# An antibody Fv against an ESAT-6-like protein

The target is an ESAT-6-like protein from Eubacteriales, possibly a single domain of it. The site is a mostly helical face, with a hydrophobic middle and polar and acidic edges. All structures and binding effects described here are computed, and none has been measured.

Target: MSMFRVNTSTLKSQAEQLSNLNETFKTQVNNLSDKENALSNMWEGEARNAFHNAFQQDKDQFDVFYQGIKNFITTLENDANEYDKAEAQNLSTAQTRKA

Starting Fv: VH: QVQLQESGPGLVKPSETLSLTCTVSGGSISSGFYIWGWIRQPPGKGLEWIGSIFLLSLTFYNPSLKSRVTISVDTSKNQFSLKMNSMTAADTAVYYCARDPLFDPRLGNGLVLFYFDYWGQGTLVTVSS VL: QSALTQPPSVSGAPGQRVAISCTGSSANIRAGYYFHWYQQLPRTAPKLLIYGNSNRPSGVPDRFSGSQSGTSASLVITGLQPEDEADYFCQSRLNILLAQVFGTGTKVTVL

Co-folded model of the target and the binder:
């Protein structure tokens, strides 16, 4: 067992900042997708189809990336909460033994 | 192809601080979403995770080593580093740096798996007078 | 003491099947956590063999397979080859601030 308490408030603050950035990223990807659809509707032919298909593949990859970062943030937050709960229990147990 | 290479002293005196550096080539440490880790292996024994760093500043340490370990990044040199205080003979080991890719996008679900896909060759650190 | 226990050694003749268990503690290794496997040839760095319970990286032969059940995992080598003689380590995470843990290690001997 570690000899020092970990300060989870910094980790939680960093997780919140990362979450805000990831949500902004998702919004911007959706905005770009809307613009690509509008441009794609103004074109015809093989070049238009190739561009649209390539863009859609890239968007699918961005969506997987968004979910990966979101899953990491959730995992970090859950572990930080479990650590705080366990640390609170350890402190309560130690205070009970002293009393 | 990403490659990792450890560097640092092979001999450290008891009670002193170990300082190791991992140089990353074939990719940028400041781009992408990779977790960079340190793992050690005492001679003839198993692997022990020391700690990792994500996004240049989020650090996670083995709870049994937390009080002695600091991991940091120098983006200008494309390196990340390990400092471990108060070295003893029990800290004699081969030290590896390694990369965790966070998730595999080919799995299509964004699952964060926490595995190490590329490893350095390792550097032996002996703690002796 | 590691939270992931492996047998110290297993052996088999060429062509045979060997299995390596990786047994976790239910207190710190939760159901649904993923297991990874590493091969370590003598005097070399570990090499990723299996990730996410059962995925093989490019270049790993299909005679290596992994599986998971509850808080435990298994690595199977079929068609055992002399070059498979190595140390094998499982790895997973703990529910403690993303801490990583490696199994105790298994030496595979090819007879």
């Amino acid at each position: 067992m570690s000899m020092f308490r970990v300060n989870t408030s910094t980790l939680k603050s960093q997780a919140e900042q990362l979450s805000n950035l990831n949500e902004t990223f998702k919004t911007q990807v959706n905005n770009l997708s809307d613009k690509e659809n509008a441009l794609s509707n103004m074109w015809e032919g093989e070049a238009r189809n190739a561009f649209h298909n390539a863009f859609q593949q890239d968007k699918d990859q961005f969506d997987v990336f968004y979910q990966g970062i979101k899953n990491f943030i959730t995992t970090l937050e859950n572990d930080a909460n479990e650590y705080d709960k366990a640390e609170a229990q350890n402190l309560s147990t130690a205070q009970t033994r002293k009393a | 192809q990403v490659q990792l290479q450890e560097s640092g002293p092979g001999l450290v005196k008891p009670s002193e601080t170990l300082s190791l550096t991992c140089t990353v080539s074939g990719g940028s440490i400041s781009s992408g979403f990779y977790i960079w880790g340190w793992i050690r292996q005492p001679p003839g024994k198993g692997l022990e995770w020391i700690g990792s760093i994500f996004l240049l500043s989020l650090t996670f340490y083995n709870p049994s080593l937390k009080s002695r370990v600091t991991i940091s990044v120098d983006t200008s040199k494309n390196q990340f580093s390990l400092k471990m205080n108060s070295m003893t003979a029990a800290d004699t080991a081969v030290y590896y740096c390694a990369r965790d890719p966070l998730f595999d996008p080919r799995l299509g679900n964004g699952l964060v798996l926490f595995y190490f896909d590329y490893w350095g060759q390792g550097t032996l650190v002996t703690v002796s007078s | 003491q590691s939270a992931l226990t492996q047998p110290p050694s297993v052996s088999g003749a060429p062509g045979q099947r060997v299995a390596i268990s990786c047994t976790g503690s239910s207190a710190n290794i939760r159901a649904g956590y993923y297991f990874h496997w590493y091969q370590q040839l003598p005097r070399t760095a570990p090499k990723l063999l299996i990730y996410g319970n059962s995925n093989r990286p490019s270049g790993v032969p299909d005679r290596f397979s992994g599986s998971q059940s509850g808080t435990s995992a298994s690595l199977v080598i079929t068609g055992l080859q002399p070059e498979d003689e190595a140390d094998y380590f499982c790895q997973s995470r703990l529910n403690i601030l993303l801490a990583q843990v490696f199994g105790t290690g298994t030496k595979v001997t090819v007879l």

Numbering is sequential along each chain. Antibody residues are labelled heavy-chain or light-chain, and all others belong to the target. Initially, the heavy chain covers Leu18 and the stretch from Phe65 to Leu76, while the light chain reaches from Phe72 to Tyr83. Each mutant is compared with the template, the best design so far.

## Around target Phe72 and the acidic edge

The first mutant is heavy-chain L58T + light-chain Y33Q. The leucine packs against Gln14 and Phe72, and the tyrosine only grazes Asp79. The pair is expected to hurt binding, and no reliable pose emerges. A smaller, more polar threonine may cover Phe72 poorly, though either mutation could be responsible.

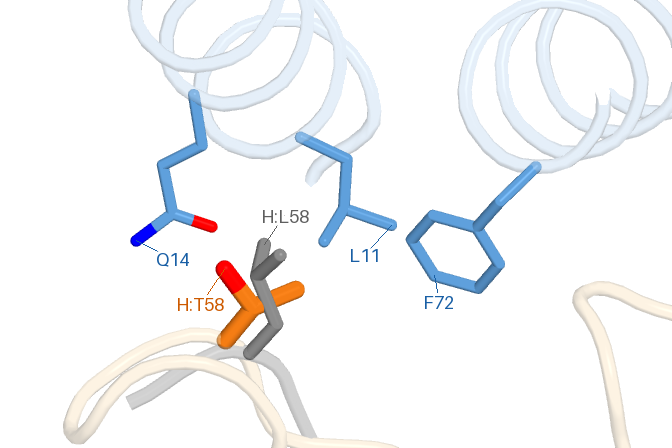
Heavy-chain L58T near target Leu11, Gln14 and Phe72, with the old side chain gray, the new one orange and target residues blue. Only one of the repeated predictions is pictured each time, with dashes for its possible hydrogen bonds; a bond that most other predictions lack is treated as absent in the text.

In heavy-chain F60Y + light-chain L97I, the original phenylalanine touches Phe72 and Leu76, and the leucine touches Val6, Ala80 and Tyr83. This combination is predicted to be advantageous and becomes the template. The isoleucine adds Asp79 to its contacts. The tyrosine keeps only Phe72, but heavy-chain Leu58 picks up Leu76, and heavy-chain Ile35 and Phe54 reach Phe72 and Leu18, respectively. Closer packing across the site probably explains the gain.

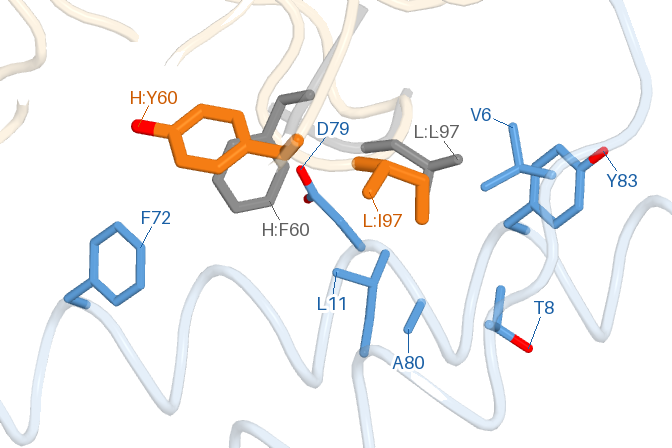
Light-chain L97I + heavy-chain F60Y, with target Val6, Phe72, Asp79, Ala80 and Tyr83.

Heavy-chain F54L + L58E alters two residues resting on Phe72; the first also touches Leu18, the second Gln14 and Leu76. The prediction is severely damaging, with no dependable pose. Burying a carboxylate among hydrophobic side chains is costly, which makes the glutamate the likelier cause.

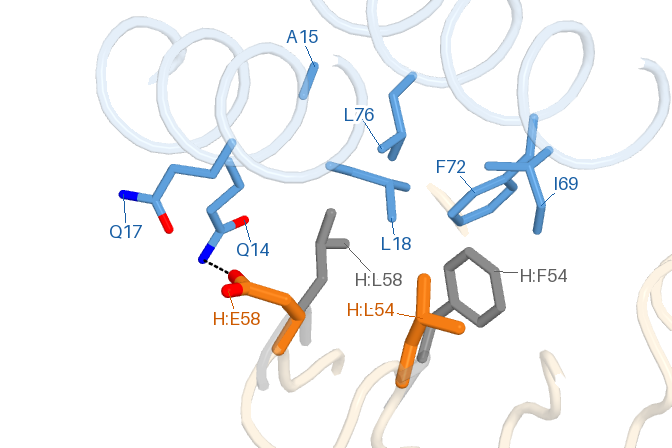
Heavy-chain L58E + F54L beside target Gln14, Leu18, Phe72 and Leu76.

Heavy-chain L58I + light-chain R30G changes that same leucine and removes an arginine salt-bridged to Glu82. Both together are predicted to be tolerated, and the template stays. The isoleucine trades Leu76 for Leu18, preserving hydrophobic cover. Glu82 loses both the salt bridge and a hydrogen bond from light-chain Asn95, suggesting that these edge contacts are dispensable.

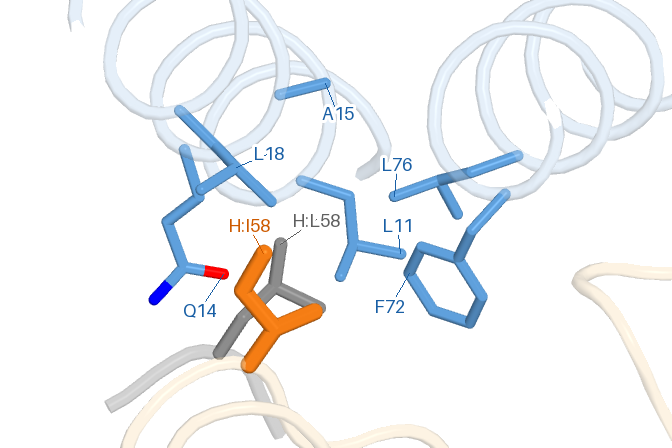
Heavy-chain L58I among target Gln14, Leu18, Phe72 and Leu76.

## CDR-H3 along target Val64 to Asn71

Heavy-chain F103Y + L111E replaces a ring lying on Val64, Phe65 and Gly68, and a leucine that just brushes Asn71. Predicted binding is essentially unchanged, so neither is kept. Tyrosine makes the same contacts, and the glutamate stays peripheral, where water can presumably accommodate its charge.

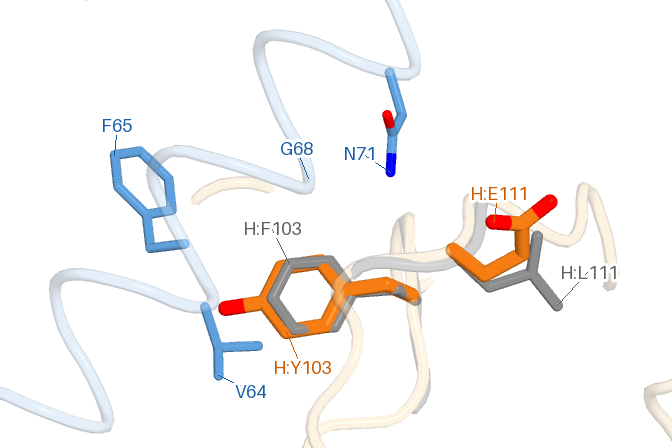
Heavy-chain F103Y + L111E, with target Val64, Phe65, Gly68 and Asn71.

Heavy-chain G108Y + G110L puts side chains on two glycines, one skimming Val64 and the other hydrogen-bonded through its backbone to Asn71. This is expected to hurt. The leucine keeps that bond and reaches Val64 and Gln67, but the tyrosine finds no steady partner. Heavy-chain Val112 leaves Gly68, and the light-chain bonds to Glu82 disappear. The loop may need glycine's backbone freedom to sit properly.

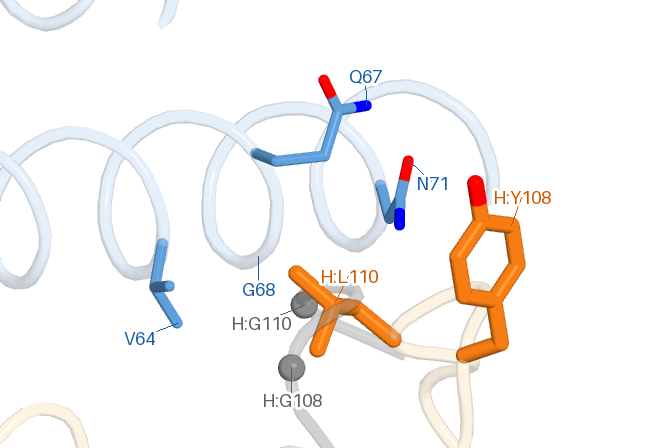
Heavy-chain G110L + G108Y near target Val64, Gln67, Gly68 and Asn71.

## CDR-L3 at target Tyr83

In light-chain N95K + I97V, the asparagine starts out hydrogen-bonded to Glu82, and the isoleucine packs on Val6, Asp79, Ala80 and Tyr83. The mutant is predicted to be damaging. Despite its charge, lysine forms no steady contact with Glu82, and valine no longer reaches Val6. The shorter side chain may underfill this patch.

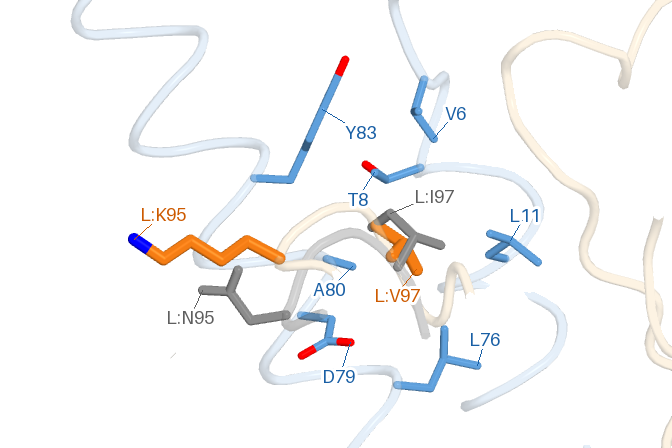
Light-chain I97V + N95K, with target Val6, Asp79, Ala80 and Tyr83.

Light-chain R30G + I97P changes the same isoleucine along with the arginine paired to Glu82. Here the mutations are expected to hurt binding. Proline retains Asp79 and Tyr83 but loses Val6 and Ala80, and the bonds to Glu82 go. Since R30G appeared earlier in a neutral mutant, suspicion falls on proline's short reach and constrained backbone.

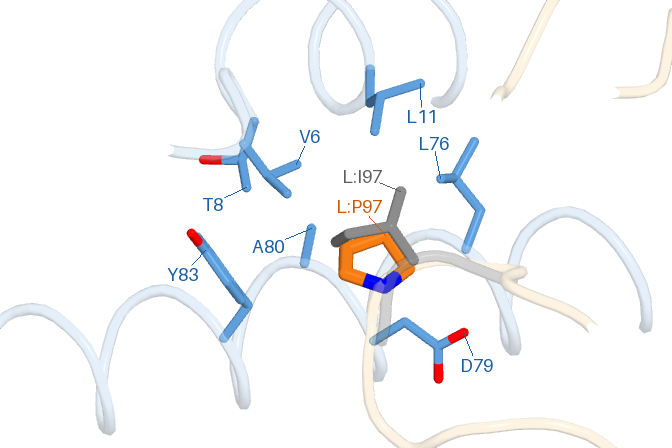
Light-chain I97P facing target Val6, Asp79, Ala80 and Tyr83.

## The heavy-chain loops over target Leu18 and Phe72

Heavy-chain F54L + L55P changes neighbors that both touch Leu18, with the phenylalanine also on Phe72. A damaging effect is predicted. Both positions lose Leu18, and heavy-chain Leu58 and Tyr60 come off Phe72. Proline may distort CDR-H2, which would explain why the losses spread along the loop.

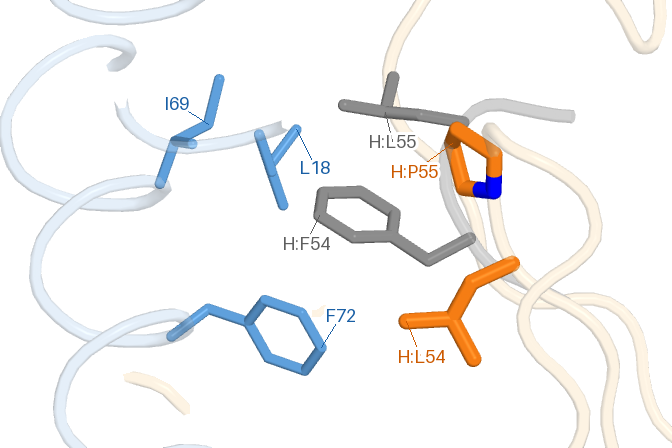
Heavy-chain F54L + L55P beside target Leu18, Ile69 and Phe72.

Heavy-chain F54A + L102W + F114W alters three residues on Phe72, the first also contacting Leu18 and the third Thr75. The set is predicted to be tolerated, without displacing the template. Alanine hardly reaches Phe72, and heavy-chain Leu58 and Tyr60 lose it. However, heavy-chain Trp102 spreads over Phe65, Gly68, Ile69 and Phe72, Trp114 keeps its position's contacts, and Leu56 finds target Leu18 and Leu21. New packing seems to offset the missing ring.

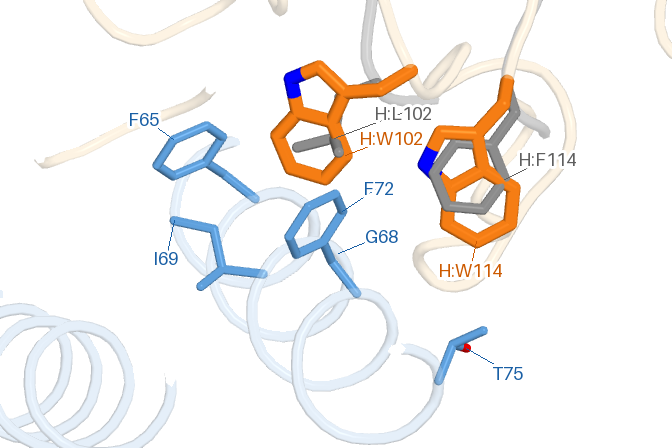
Heavy-chain L102W + F114W, with target Phe65, Gly68, Ile69, Phe72 and Thr75.

Next comes heavy-chain L102R + G108V + light-chain R93K. The leucine sits on Phe72, the glycine grazes Val64, and the arginine forms a salt bridge with Asp79. Together they are expected to hurt. Lysine preserves the bridge and touches Thr75, while valine makes no steady contact. Heavy-chain Arg102 gives up Phe72 for a hydrogen bond to the Gly68 backbone, plausibly a poor trade on so hydrophobic a surface.

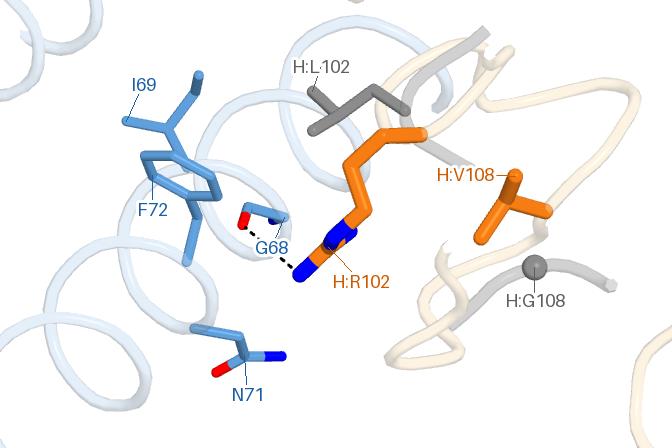
Heavy-chain L102R + G108V near target Gly68, Ile69, Asn71 and Phe72.

Heavy-chain L58V + F103E + G110S changes the leucine on Gln14, Phe72 and Leu76, the ring on Val64, Phe65 and Gly68, and the glycine bonded to Asn71. The result is predicted to be highly damaging, and no convincing pose is found. Placing a charge against Phe65 is a likely problem, though the shorter valine and the lost glycine could contribute.

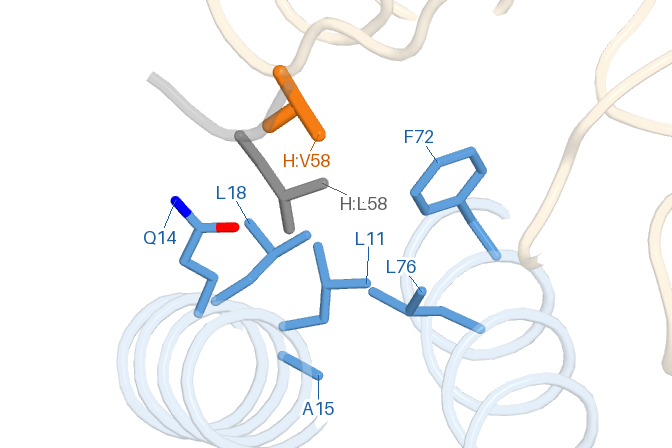
Heavy-chain L58V with target Gln14, Leu18, Phe72 and Leu76.

In heavy-chain I35V + light-chain L98I, both original residues touch Phe72. The leucine also packs on Thr75 and Leu76 and hydrogen-bonds to Asp79 through its backbone. Binding is expected to suffer. The new isoleucine keeps all these contacts, whereas the valine falls short of Phe72. A gap there may be the cause, although altered branching in the light chain could matter too.

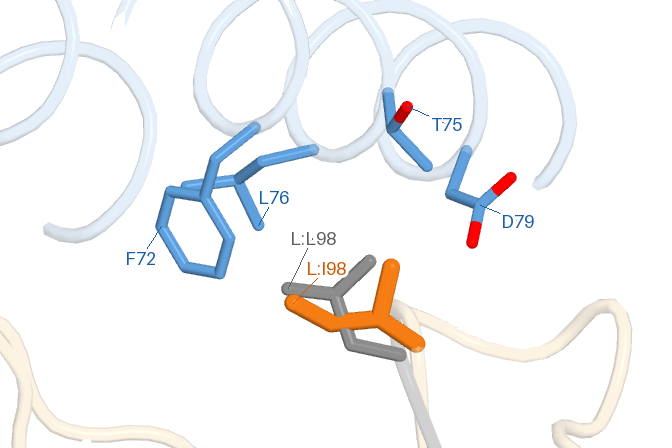
Light-chain L98I against target Phe72, Thr75, Leu76 and Asp79.

## Loop supports and polar contacts

Heavy-chain G32I + D100R concerns two residues with no steady target contact. The pair is predicted to be very damaging, leaving no trustworthy pose. Direct contacts do not explain this; added bulk or the charge reversal may disturb the loops themselves.

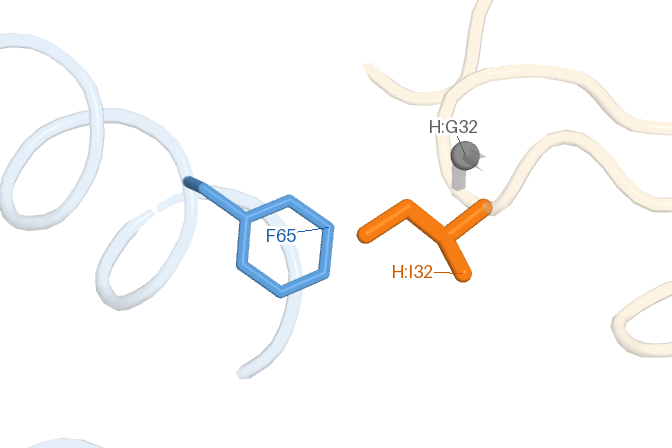
Heavy-chain G32I near target Phe65.

Heavy-chain Y60W + G110L enlarges the ring on Phe72 and the glycine bonded to Asn71. The mutations are expected to hurt. Both contacts survive and the leucine adds Gln67, but heavy-chain Phe54, Leu58 and Val112 lose Leu18, Leu76 and Gly68, respectively. The extra bulk may push neighboring residues off the target.

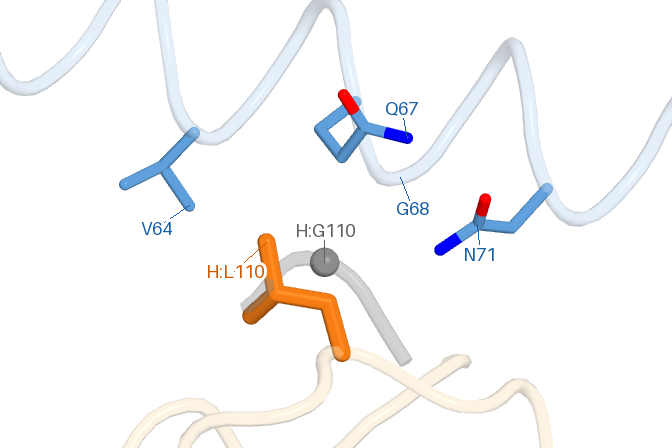
Heavy-chain G110L beside target Val64, Gln67, Gly68 and Asn71.

Light-chain R30S + R93I removes the arginines salt-bridged to Glu82 and Asp79, respectively. A strongly damaging effect is predicted, and the complex has no reliable pose. Because light-chain Arg30 was lost earlier in a tolerated mutant, the Asp79 bridge is probably the more important, though it is never removed alone.

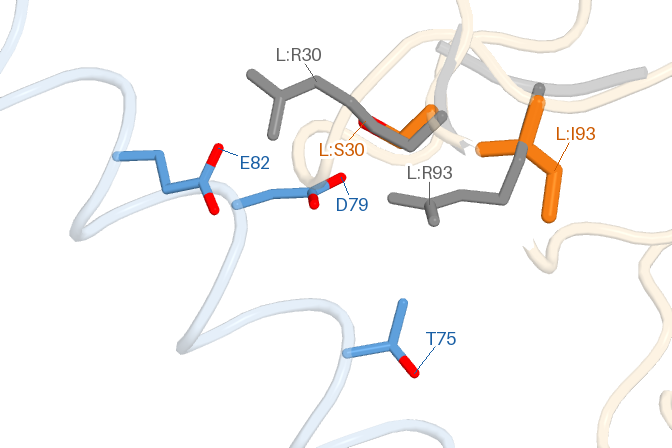
Light-chain R30S + R93I laid onto the template's pose, with target Thr75, Asp79 and Glu82.

## CDR-H2 at target Gln14, and CDR-H3

In heavy-chain S57G + F103Y, the serine's backbone hydrogen-bonds to Gln14, and the phenylalanine lies on Val64, Phe65 and Gly68. This mutant is expected to help and becomes the template. Tyrosine keeps the ring's contacts. Glycine only brushes Gln14, but heavy-chain Leu56 now packs on Gln17 and Leu18. F103Y was previously part of a neutral pair, so glycine may be letting CDR-H2 settle closer, although neither mutation is isolated.

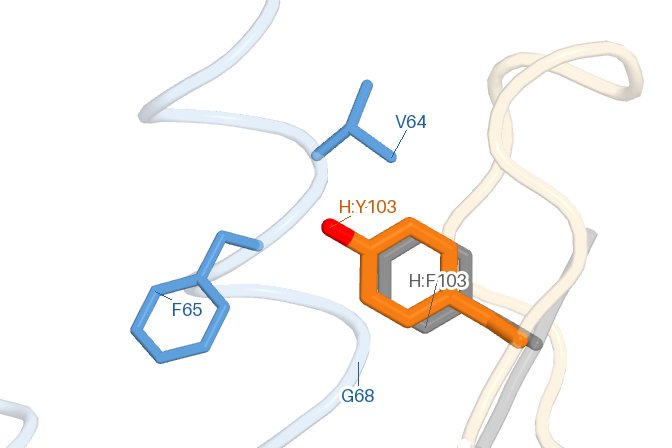
Heavy-chain F103Y over target Val64, Phe65 and Gly68.

Heavy-chain L58I + D100Q + L107G changes the leucine now touching Leu11, Gln14, Phe72 and Leu76, plus two residues without steady contacts. The combination is predicted to be advantageous and is carried forward. Isoleucine packs on Gln14, Leu18 and Phe72, while the other two positions stay off the target. Heavy-chain Leu102 gains Gly68 and Ile69, though some contacts elsewhere are lost. CDR-H3 may be better seated, but the contacts cannot assign the credit.

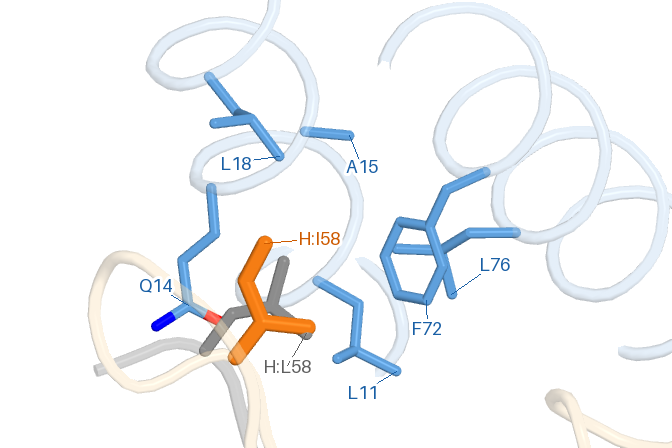
Heavy-chain L58I among target Leu11, Gln14, Leu18, Phe72 and Leu76.

## The resulting interface

This last template is the best design overall, with a confidently modelled interface and far better predicted binding than the start. It carries heavy-chain S57G + L58I + F60Y + D100Q + F103Y + L107G and light-chain L97I.

Final Fv: VH: QVQLQESGPGLVKPSETLSLTCTVSGGSISSGFYIWGWIRQPPGKGLEWIGSIFLLGITYYNPSLKSRVTISVDTSKNQFSLKMNSMTAADTAVYYCARQPLYDPRGGNGLVLFYFDYWGQGTLVTVSS VL: QSALTQPPSVSGAPGQRVAISCTGSSANIRAGYYFHWYQQLPRTAPKLLIYGNSNRPSGVPDRFSGSQSGTSASLVITGLQPEDEADYFCQSRLNIILAQVFGTGTKVTVL

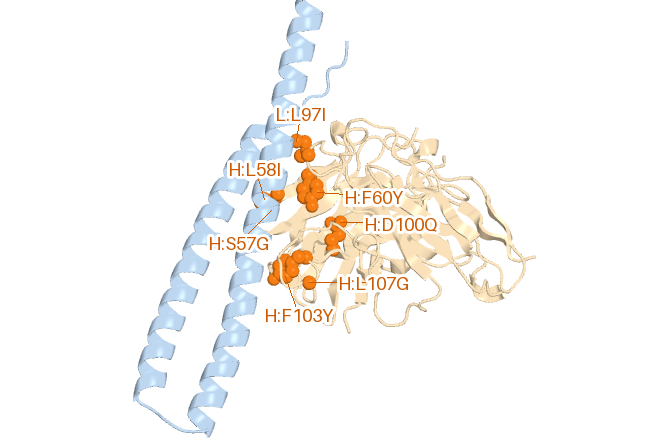
The whole final complex, with the target pale blue, the antibody pale orange and side chains that differ from the start as orange spheres.

The predictions favor a close hydrophobic enclosure of target Phe72, supplied by heavy-chain Ile35, Phe54, Ile58, Tyr60, Leu102, Val112 and Phe114 and light-chain Leu98. Heavy-chain position 58 suits leucine or isoleucine, and Phe54 appears replaceable when other packing compensates. On either side, heavy-chain Leu55 and Leu56 cover target Leu18, an aromatic residue at heavy-chain 103 covers Val64 to Gly68, and light-chain Ile97 fills the patch by Ala80 and Tyr83.

Among polar contacts, the predictions favor a positive side chain at light-chain 93 facing Asp79, while Glu82 seems optional. The best design also has backbone hydrogen bonds to Gln14, Asn71 and Asp79, with glycine at heavy-chain 57, 107, 108 and 110.

With the caveat that every mutant combines mutations, the predictions argue against charges at heavy-chain 58, 102 and 103, shorter side chains at heavy-chain 35 and 58 or light-chain 97, and proline at heavy-chain 55 or light-chain 97. They also disfavor added bulk at heavy-chain glycines 32, 108 and 110, and arginine at heavy-chain 100.